# Antibody Fv mutants against XisI

The target was the XisI protein from an Anaerolineae bacterium.

Target sequence: MNDTPQLIHIVQYEVDDYAKGTTFGGITYPISDAERQTYSVIIVPDVPRKYKAGVVVVARVLNDKVIIDEDITDRPLWEELVRAGIPREQIILAYAGEKAPEPPES

Starting Fv, numbered sequentially along each chain: VH: QVQLQQSGPGLVKPSGTLSLTCAVSGALIDFSYLWSWVRQSPGRGLEWIGGIRPFLGAKYSPSLKSRVTMSVDQPKNQFSLHLTSVTAADTAVYYCARVKGYDYYWGQGTLVTVSS VL: DIQLTQSPSSLSVSVGDRVTITCRASQAIYSLLAWYQQKPGKAPKLLLYAISNLQSGVPSRFSGSGSGTDFTLTISSLQPEDFATYYCQHYEVPRFFGGGTKVEIK

Co-folded model of the target and the binder:
């Protein structure tokens, strides 16, 4: 079981790995809100806009769990997190229909 | 309302190429969905062939990947399947689908028969 | 590659019967399992996702259970409209379907 600072470090590190510069036809950017422990990668198409900018992966750390809200990749983030030492039972695949806790109201 | 309309020949000769097109109306083909092809035969049931996301490329079933390609025609808002070197074992009903996780939105299905 | 083995391959049953269909994965797939119903000449229809989550509009007589590699679809009291073929699916990339279970009138 990882403590919360280690969990946050692993999640941020693994999410940022998905922002590896240019894909064919677009650029990836890491976008994070460290205050809310939310880490993401977006893609912005670089041609005349027929396709919207969009989310590649989104992960949150909440209540010592990692919630993956989106993953459109063929290299699942949850596998990378498990390889990095986060137990699968601490990972909630919200994008795949697993039930996630509600975030606290601000 | 999103609609997926399939087209393509229903008869293909052995060793030829099976080619199908799925025209999408009511939404643009975007990378948030996996734009997929699935086939069904009496002997093998349902089989996911592969799927494509614009910009992110295609992924294929390991058993078919050497013979399959998929593409997106952005101006026509269509995506296509090409399966080469077909045999009688490729006779099946072919479906296109818009897929997000477990959620499939299916085309009407096309019976393709591989026969001389 | 993941293999999904469904049992039984077919069932002869009567209206009102309790029906149990199993799906066994060759390796752990955790919660990434869905169940579909298919009637002749029609595309598959989603019943359950993430093992046990009932899709909107699906009757409550359908339920799912299991974990790891062993999963079960249960129909608590079979209705005439439930005669169909049922498929499990692991919904990651690459995707794999079970071989199907045909539920027939006795």
């Amino acid at each position: 079981m990882n403590d919360t600072p280690q969990l946050i470090h692993i999640v941020q590190y693994e999410v940022d790995d998905y922002a590896k510069g240019t894909t064919f036809g677009g650029i990836t950017y890491p976008i994070s809100d460290a205050e809310r422990q939310t880490y993401s990668v977006i893609i912005v198409p670089d041609v005349p806009r027929k396709y919207k900018a969009g989310v590649v992966v989104v992960a949150r750390v909440l209540n010592d769990k990692v919630i993956i809200d989106e993953d459109i990749t063929d290299r699942p983030l949850w596998e990378e997190l498990v390889r990095a030492g986060i137990p699968r039972e601490q990972i909630i695949l919200a994008y795949a229909g697993e039930k996630a806790p509600e975030p606290p109201e601000s | 309302q999103v609609q997926l309309q399939q087209s393509g020949p229903g008869l293909v000769k052995p060793s030829g190429t099976l080619s199908l097109t799925c025209a999408v109306s009511g939404a643009l083909i975007d990378f948030s969905y996996l734009w997929s092809w699935v086939r069904q035969s009496p002997g093998r049931g349902l089989e996911w062939i592969g799927g494509i996301r614009p910009f992110l490329g295609a992924k294929y079933s390991p058993s078919l990947k050497s013979r399959v390609t998929m593409s997106v025609d952005q101006p026509k808002n269509q995506f296509s399947l090409h399966l080469t070197s077909v045999t009688a074992a490729d006779t099946a009903v072919y479906y296109c689908a818009r897929v997000k996780g477990y959620d499939y939105y299916w085309g009407q299905g096309t019976l393709v028969t591989v026969s001389s | 590659d993941i293999q999904l083995t469904q049992s039984p391959s077919s069932l002869s049953v009567s209206v009102g019967d309790r029906v149990t269909i199993t799906c066994r994965a060759s390796q752990a797939i955790y919660s990434l399992l869905a169940w579909y119903q298919q009637k002749p000449g029609k595309a598959p229809k989603l019943l359950l996702y993430a093992i046990s989550n009932l899709q909107s509009g699906v009757p409550s007589r359908f339920s799912g259970s299991g974990s790891g590699t062993d999963f079960t679809l249960t129909i608590s009291s079979l209705q005439p409209e439930d005669f169909a073929t049922y498929y499990c699916q692991h919904y990651e990339v690459p995707r794999f379907f079970g071989g199907g279970t045909k539920v027939e009138i006795k």

All structures were modeled, and every effect on binding is a prediction drawn from them rather than a measurement.

## VL S31G + Y91H

For this binder, VL S31G + Y91H was predicted to hinder binding severely. In the starting design, which served as the first reference, VL Ser31 hydrogen-bonded to target Glu98, while VL Tyr91 lay against target Ala96 and bonded to its backbone. The mutant could not be placed reliably on the target, so its contacts were unknown and neither mutation could be singled out.

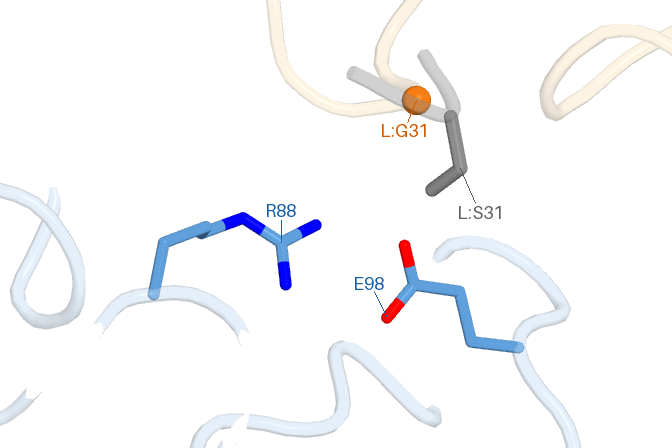
VL S31G near target Arg88 and Glu98, with the old side chain in gray, the new one in orange and target residues in blue. Only one of the repeated predictions is pictured each time, with dashes for its possible hydrogen bonds; the discussion ignores those that don't recur across predictions.

## VL L32Y

In our computational screen, VL L32Y was predicted to weaken binding. Leu32, in CDR-L1, rested against target Leu93. Tyrosine kept that contact, reached target Tyr95 and Ala96, and hydrogen-bonded to Trp78 and Tyr95. However, VL Glu92 lost its own bond to Trp78. The larger, more polar side chain may have disturbed a site already suited to leucine.

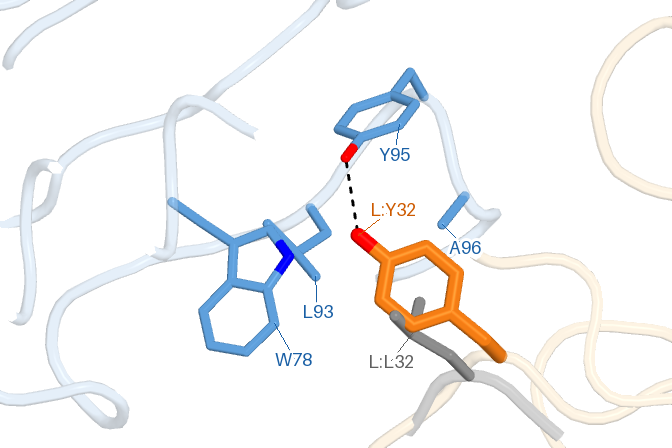
VL L32Y with target Trp78, Leu93, Tyr95 and Ala96.

## VH F55N

Against the target, the VH F55N mutant was predicted to perform worse than the reference. Phe55, in CDR-H2, covered target Gly25, Pro45 and Tyr51. Asparagine retained Tyr51 and touched Phe24 but left the other two, and VH Phe31 picked up Tyr51. A small amide was probably a poor substitute for a broad ring on this largely nonpolar surface.

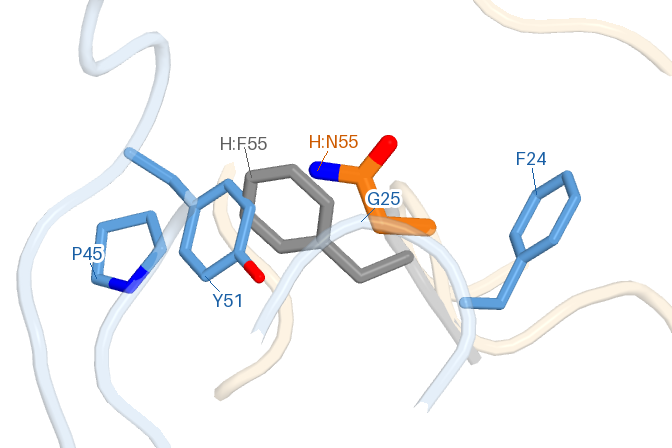
VH F55N with target Phe24, Gly25, Pro45 and Tyr51.

## VL S31I

For this binder, VL S31I hindered predicted binding. Isoleucine still lay against target Glu98 but could not supply the hydrogen bond that serine had made. Setting a hydrocarbon beside a carboxylate, while removing its polar partner, was the likely cost.

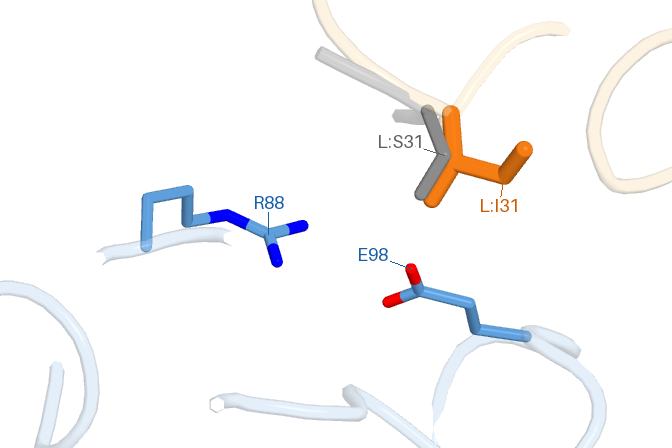
VL S31I near target Arg88 and Glu98.

## VH S32R + R53Y

Our screen predicted that VH S32R + R53Y would greatly weaken binding. Ser32 had only grazed target Ile72, and arginine there found no lasting partner. VH Arg53 had both leaned on Ile72 and hydrogen-bonded to its backbone, whereas tyrosine kept only the packing. VH Phe31 gained a contact with target Ala53. The lost bond plausibly mattered, although this mutant could not separate the two mutations.

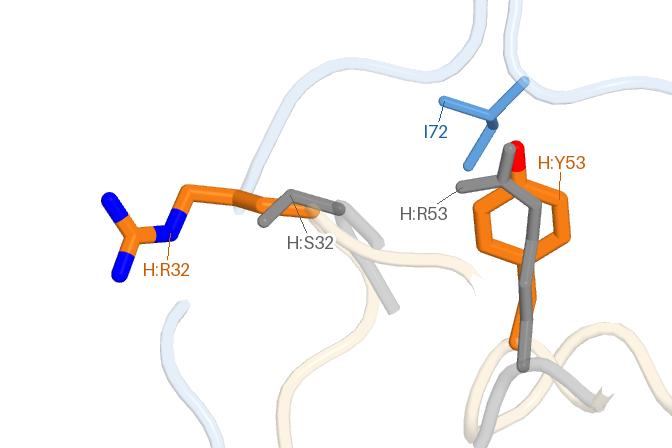
VH S32R + R53Y beside target Ile72.

## VH K59S

The VH K59S mutant was predicted to outperform the reference. Both lysine and serine at this CDR-H2 position made only marginal contact with target Asp74, so the local contacts did not explain the gain.

Elsewhere, VL Val93 came against Asp74 and VH Pro54 left target Tyr51. VL Glu92 switched its hydrogen bond from target Trp78 to Tyr95 and no longer sat near the like-charged Glu79, which may have eased repulsion. K59S was carried forward in the new reference.

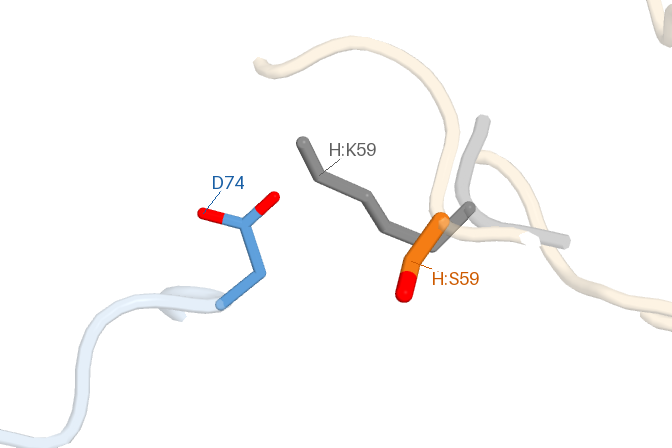
VH K59S beside target Asp74.

## VH Y102W

For this binder, VH Y102W was predicted to be binding-neutral. Tyr102, in CDR-H3, only brushed target Ala96 in the reference, while the larger indole lay against both Ala96 and Gly97. VH Ser59 gained a hydrogen bond to target Asp74, and VL Glu92 returned from Tyr95 to Trp78. The added contact brought no clear benefit, and tyrosine was retained.

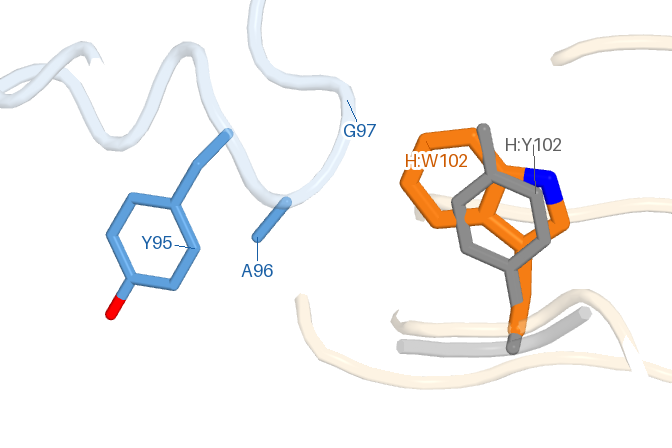
VH Y102W with target Tyr95, Ala96 and Gly97.

## VH L28E + VL Y91G

In the computational screen, VH L28E + VL Y91G weakened predicted binding. VH Leu28 had skimmed target Lys50 and Tyr51, and glutamate merely skimmed Lys50 without forming a salt bridge. Glycine at VL 91 gave up both the packing and the backbone bond at target Ala96.

VH Tyr102 took over that bond and VH Ser59 engaged target Asp74, but VH Lys100 lost its salt bridge to target Glu70. The VL mutation looked more disruptive, though it was not tested alone.

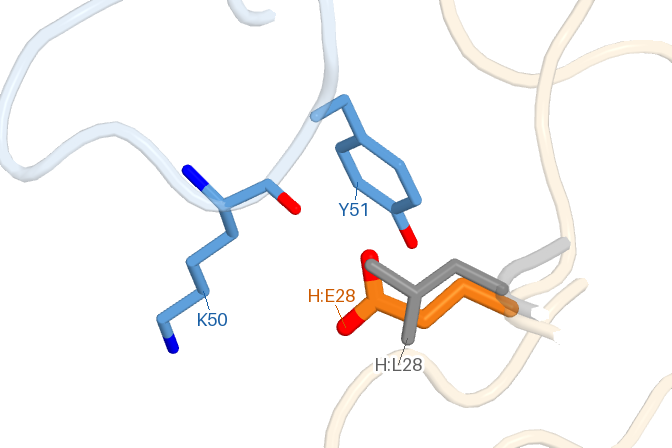
VH L28E near target Lys50 and Tyr51.

## VH F31V + VL Y30E

Against the target, VH F31V + VL Y30E was predicted to perform far worse than the reference. Valine at VH 31 still met target Ile43, Gly54 and Ile72. Glutamate at VL 30 still met target Trp78 and Arg88, and added a salt bridge to the latter. VH Pro54 and Phe55 also gained contacts.

The pattern of contacts therefore gave little warning. Smaller side chains may have buried less surface than the two aromatic rings, but their separate effects were unresolved.

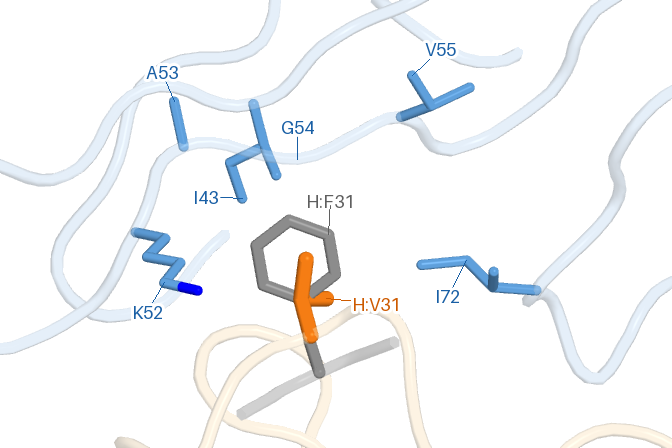
VH F31V with target residues including Ile43, Gly54 and Ile72.

## VL Y91I

For this binder, VL Y91I was predicted to hinder binding. Isoleucine in CDR-L3 made no persistent target contact, abandoning Ala96. The VH Lys100 salt bridge to target Glu70 disappeared again, and VL Tyr49 and Asn53 both released target Gly97. New hydrogen bonds from VH Ser59, VH Tyr102 and VL Glu92 did not compensate. Tyrosine's reach and hydroxyl seemed to help seat the neighboring loops as well.

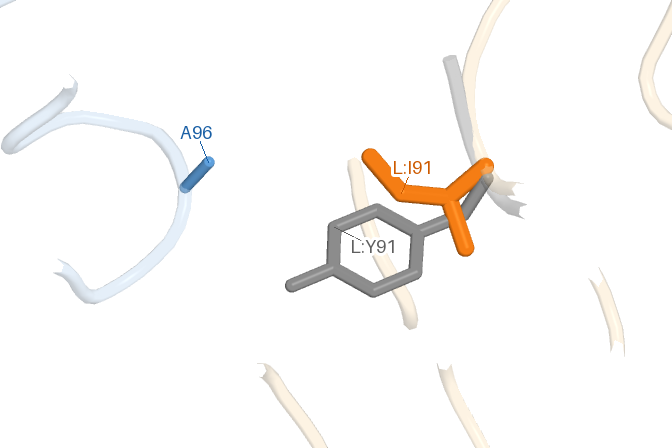
VL Y91I beside target Ala96.

## VH L56E

Our screen predicted weaker binding for VH L56E. Leu56, in CDR-H2, had made a hydrophobic contact with target Ile72. Glutamate lost it and brought a negative charge close to target Asp74. That combination probably outweighed the contacts gained by VH Phe31, Pro54 and Gln74.

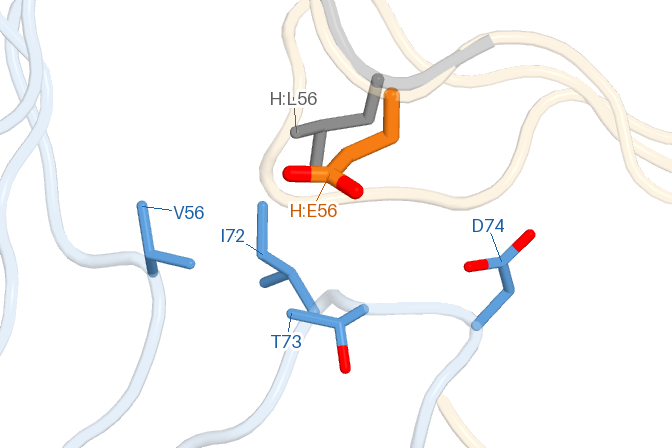
VH L56E with target Val56, Ile72, Thr73 and Asp74.

## VH L56R + VL N53F

The VH L56R + VL N53F mutant was predicted to fall short of the reference. Arginine at VH 56 preserved the contact with target Ile72 but formed no salt bridge. Phenylalanine at VL 53 exchanged a hydrogen bond to the target Gly97 backbone for packing against Lys99. VL Ala50 also left Gly97, while VH Phe31 reached target Ala53. Either a charge on a nonpolar patch or the loosened hold on Gly97 could have been responsible.

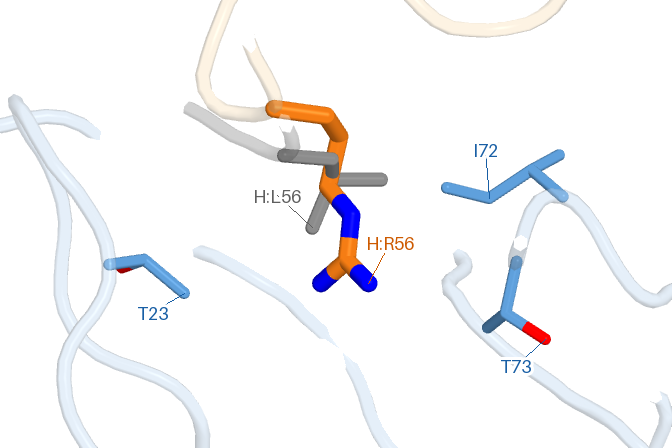
VH L56R with target Thr23, Ile72 and Thr73.

## VH R53I + VL Y91Q

For this binder, VH R53I + VL Y91Q was expected to hinder binding severely. The mutations replaced two residues that bonded to the target backbone, VH Arg53 at Ile72 and VL Tyr91 at Ala96. No dependable binding orientation emerged. Disturbing an anchor on each chain at once was a plausible cause, but there were no new contacts to inspect.

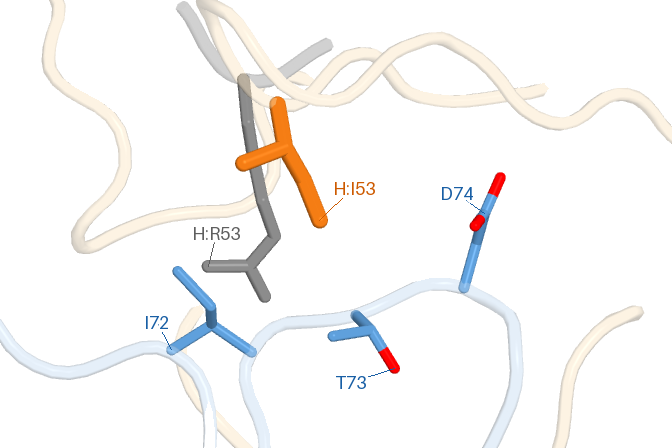
VH R53I near target Ile72, Thr73 and Asp74.

## VH R53E + VL Y30E

In our screen, VH R53E + VL Y30E was predicted to weaken binding sharply, and the modeled placement was again unreliable. Glutamate at VH 53 could not donate arginine's hydrogen bond to target Ile72, and it reversed the charge near an acidic stretch of the target. Glutamate at VL 30 removed the ring that had rested on target Trp78 and Arg88. Either or both may have contributed.

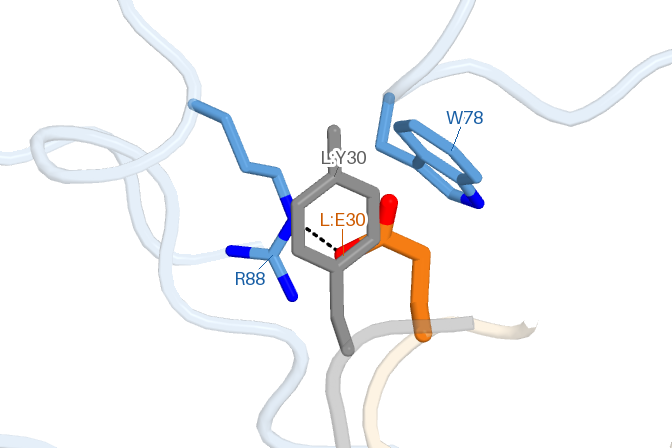
VL Y30E with target Trp78 and Arg88.

## VH R53Y

Against the target, the VH R53Y mutant was predicted to perform worse than the reference. Tyrosine stayed against target Ile72 but lost the backbone hydrogen bond, with no changes elsewhere, suggesting that packing alone was insufficient here. The penalty was milder than for the earlier pairing with VH S32R. That hinted at an added cost from Arg32, although the reference had since changed.

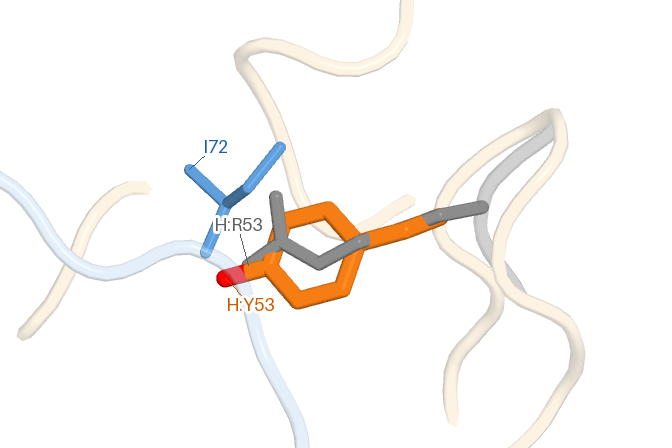
VH R53Y beside target Ile72.

## VH L56F

For this binder, VH L56F was predicted to help binding. Leucine had reached only target Ile72, whereas phenylalanine also covered Thr23, Ile43 and Val56. VH Pro54 regained target Tyr51, and VH Gln74 met target Lys50. Together with the glutamate and arginine mutants, this suggested a hydrophobic patch with room for a larger, uncharged side chain. L56F joined K59S in the reference.

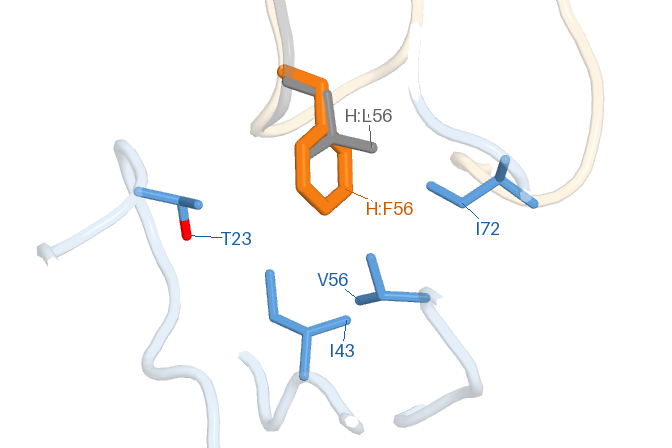
VH L56F with target Thr23, Ile43, Val56 and Ile72.

## VL Y49L

The screen predicted that VL Y49L would weaken binding. This framework tyrosine lay against target Gly97, but leucine only grazed Ala96 and Gly97, and neighboring VL Ala50 lost its Gly97 contact too. Glycine leaves the backbone exposed, and a flat ring probably covered it better than a shorter, branched side chain.

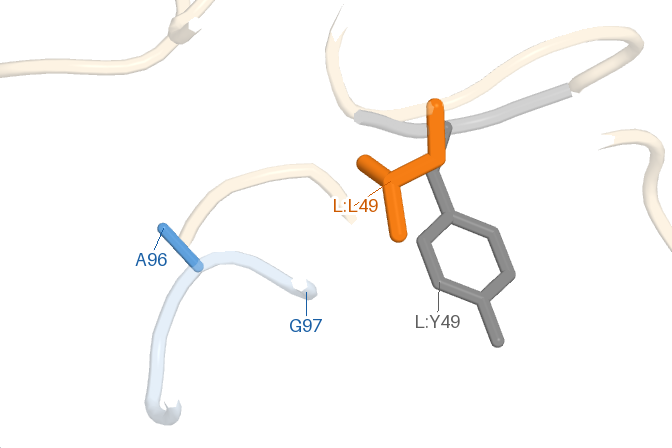
VL Y49L with target Ala96 and Gly97.

## VH S32P + G101Y

Against the target, VH S32P + G101Y was predicted to perform better than the reference. Pro32, in CDR-H1, was as peripheral as serine had been, just brushing target Lys52 and Ile72. In CDR-H3, Gly101 had lacked a stable contact. Tyrosine there lay against target Glu70, Asp71 and Tyr95, and hydrogen-bonded to Glu70 and the Asp71 backbone.

VH Asp30 also settled against target Tyr51 and Lys52, bonding to the Lys52 backbone. Tyrosine may have filled vacant space while proline shaped its own loop, but neither was tested alone. Both were kept.

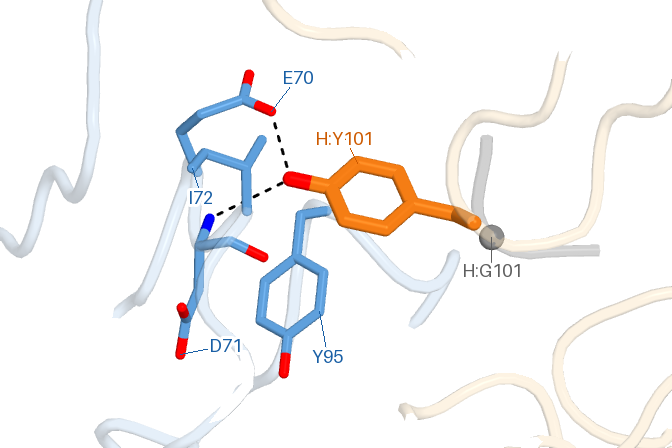
VH G101Y with target Glu70, Asp71, Ile72 and Tyr95.

## VH S32P + L56F + K59S + G101Y

The best design carried these four VH mutations and an unchanged VL. It was predicted to bind far better than the starting Fv, with a confidently modeled interface.

Final sequences: VH: QVQLQQSGPGLVKPSGTLSLTCAVSGALIDFPYLWSWVRQSPGRGLEWIGGIRPFFGASYSPSLKSRVTMSVDQPKNQFSLHLTSVTAADTAVYYCARVKYYDYYWGQGTLVTVSS VL: DIQLTQSPSSLSVSVGDRVTITCRASQAIYSLLAWYQQKPGKAPKLLLYAISNLQSGVPSRFSGSGSGTDFTLTISSLQPEDFATYYCQHYEVPRFFGGGTKVEIK

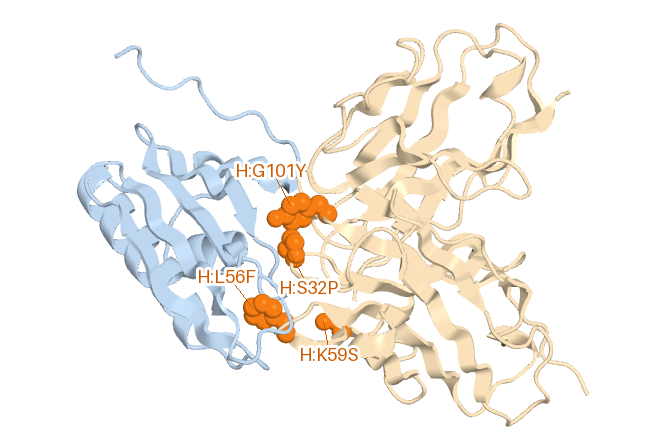
The final complex, with the target in pale blue, the binder in pale orange and the side chains that differ from the start as orange spheres.

## What the predictions favored against XisI

The predictions favored aromatic side chains over the target's nonpolar surface around Ile43, Pro45, Tyr51, Val56 and Ile72. Single mutations supported phenylalanine at VH 55 and 56, and VH Phe31 shared this surface. On VL, they favored Tyr49 over target Gly97, Tyr91 at Ala96 and a compact Leu32 against Leu93. VL Tyr30 covered target Trp78 and Arg88, though it and VH Phe31 were only changed in pairs.

The preferred designs also placed hydrogen-bond donors precisely: VH Arg53 at the target Ile72 backbone, VL Tyr91 and Asn53 at the Ala96 and Gly97 backbone, and VL Ser31 at Glu98. Target Glu70 was met by VH Lys100 and Tyr101, the latter introduced together with Pro32. Near target Asp74, serine was preferred to lysine at VH 59.

The predictions argued against shrinking the interface aromatics, trading hydrogen bonds for packing alone, and placing an acid at VH 56 near target Asp74. Extra bulk paid off at VH 56, but brought nothing at VH 102 and was unfavorable at VL 32, so new contacts alone were not a dependable guide to better predicted binding.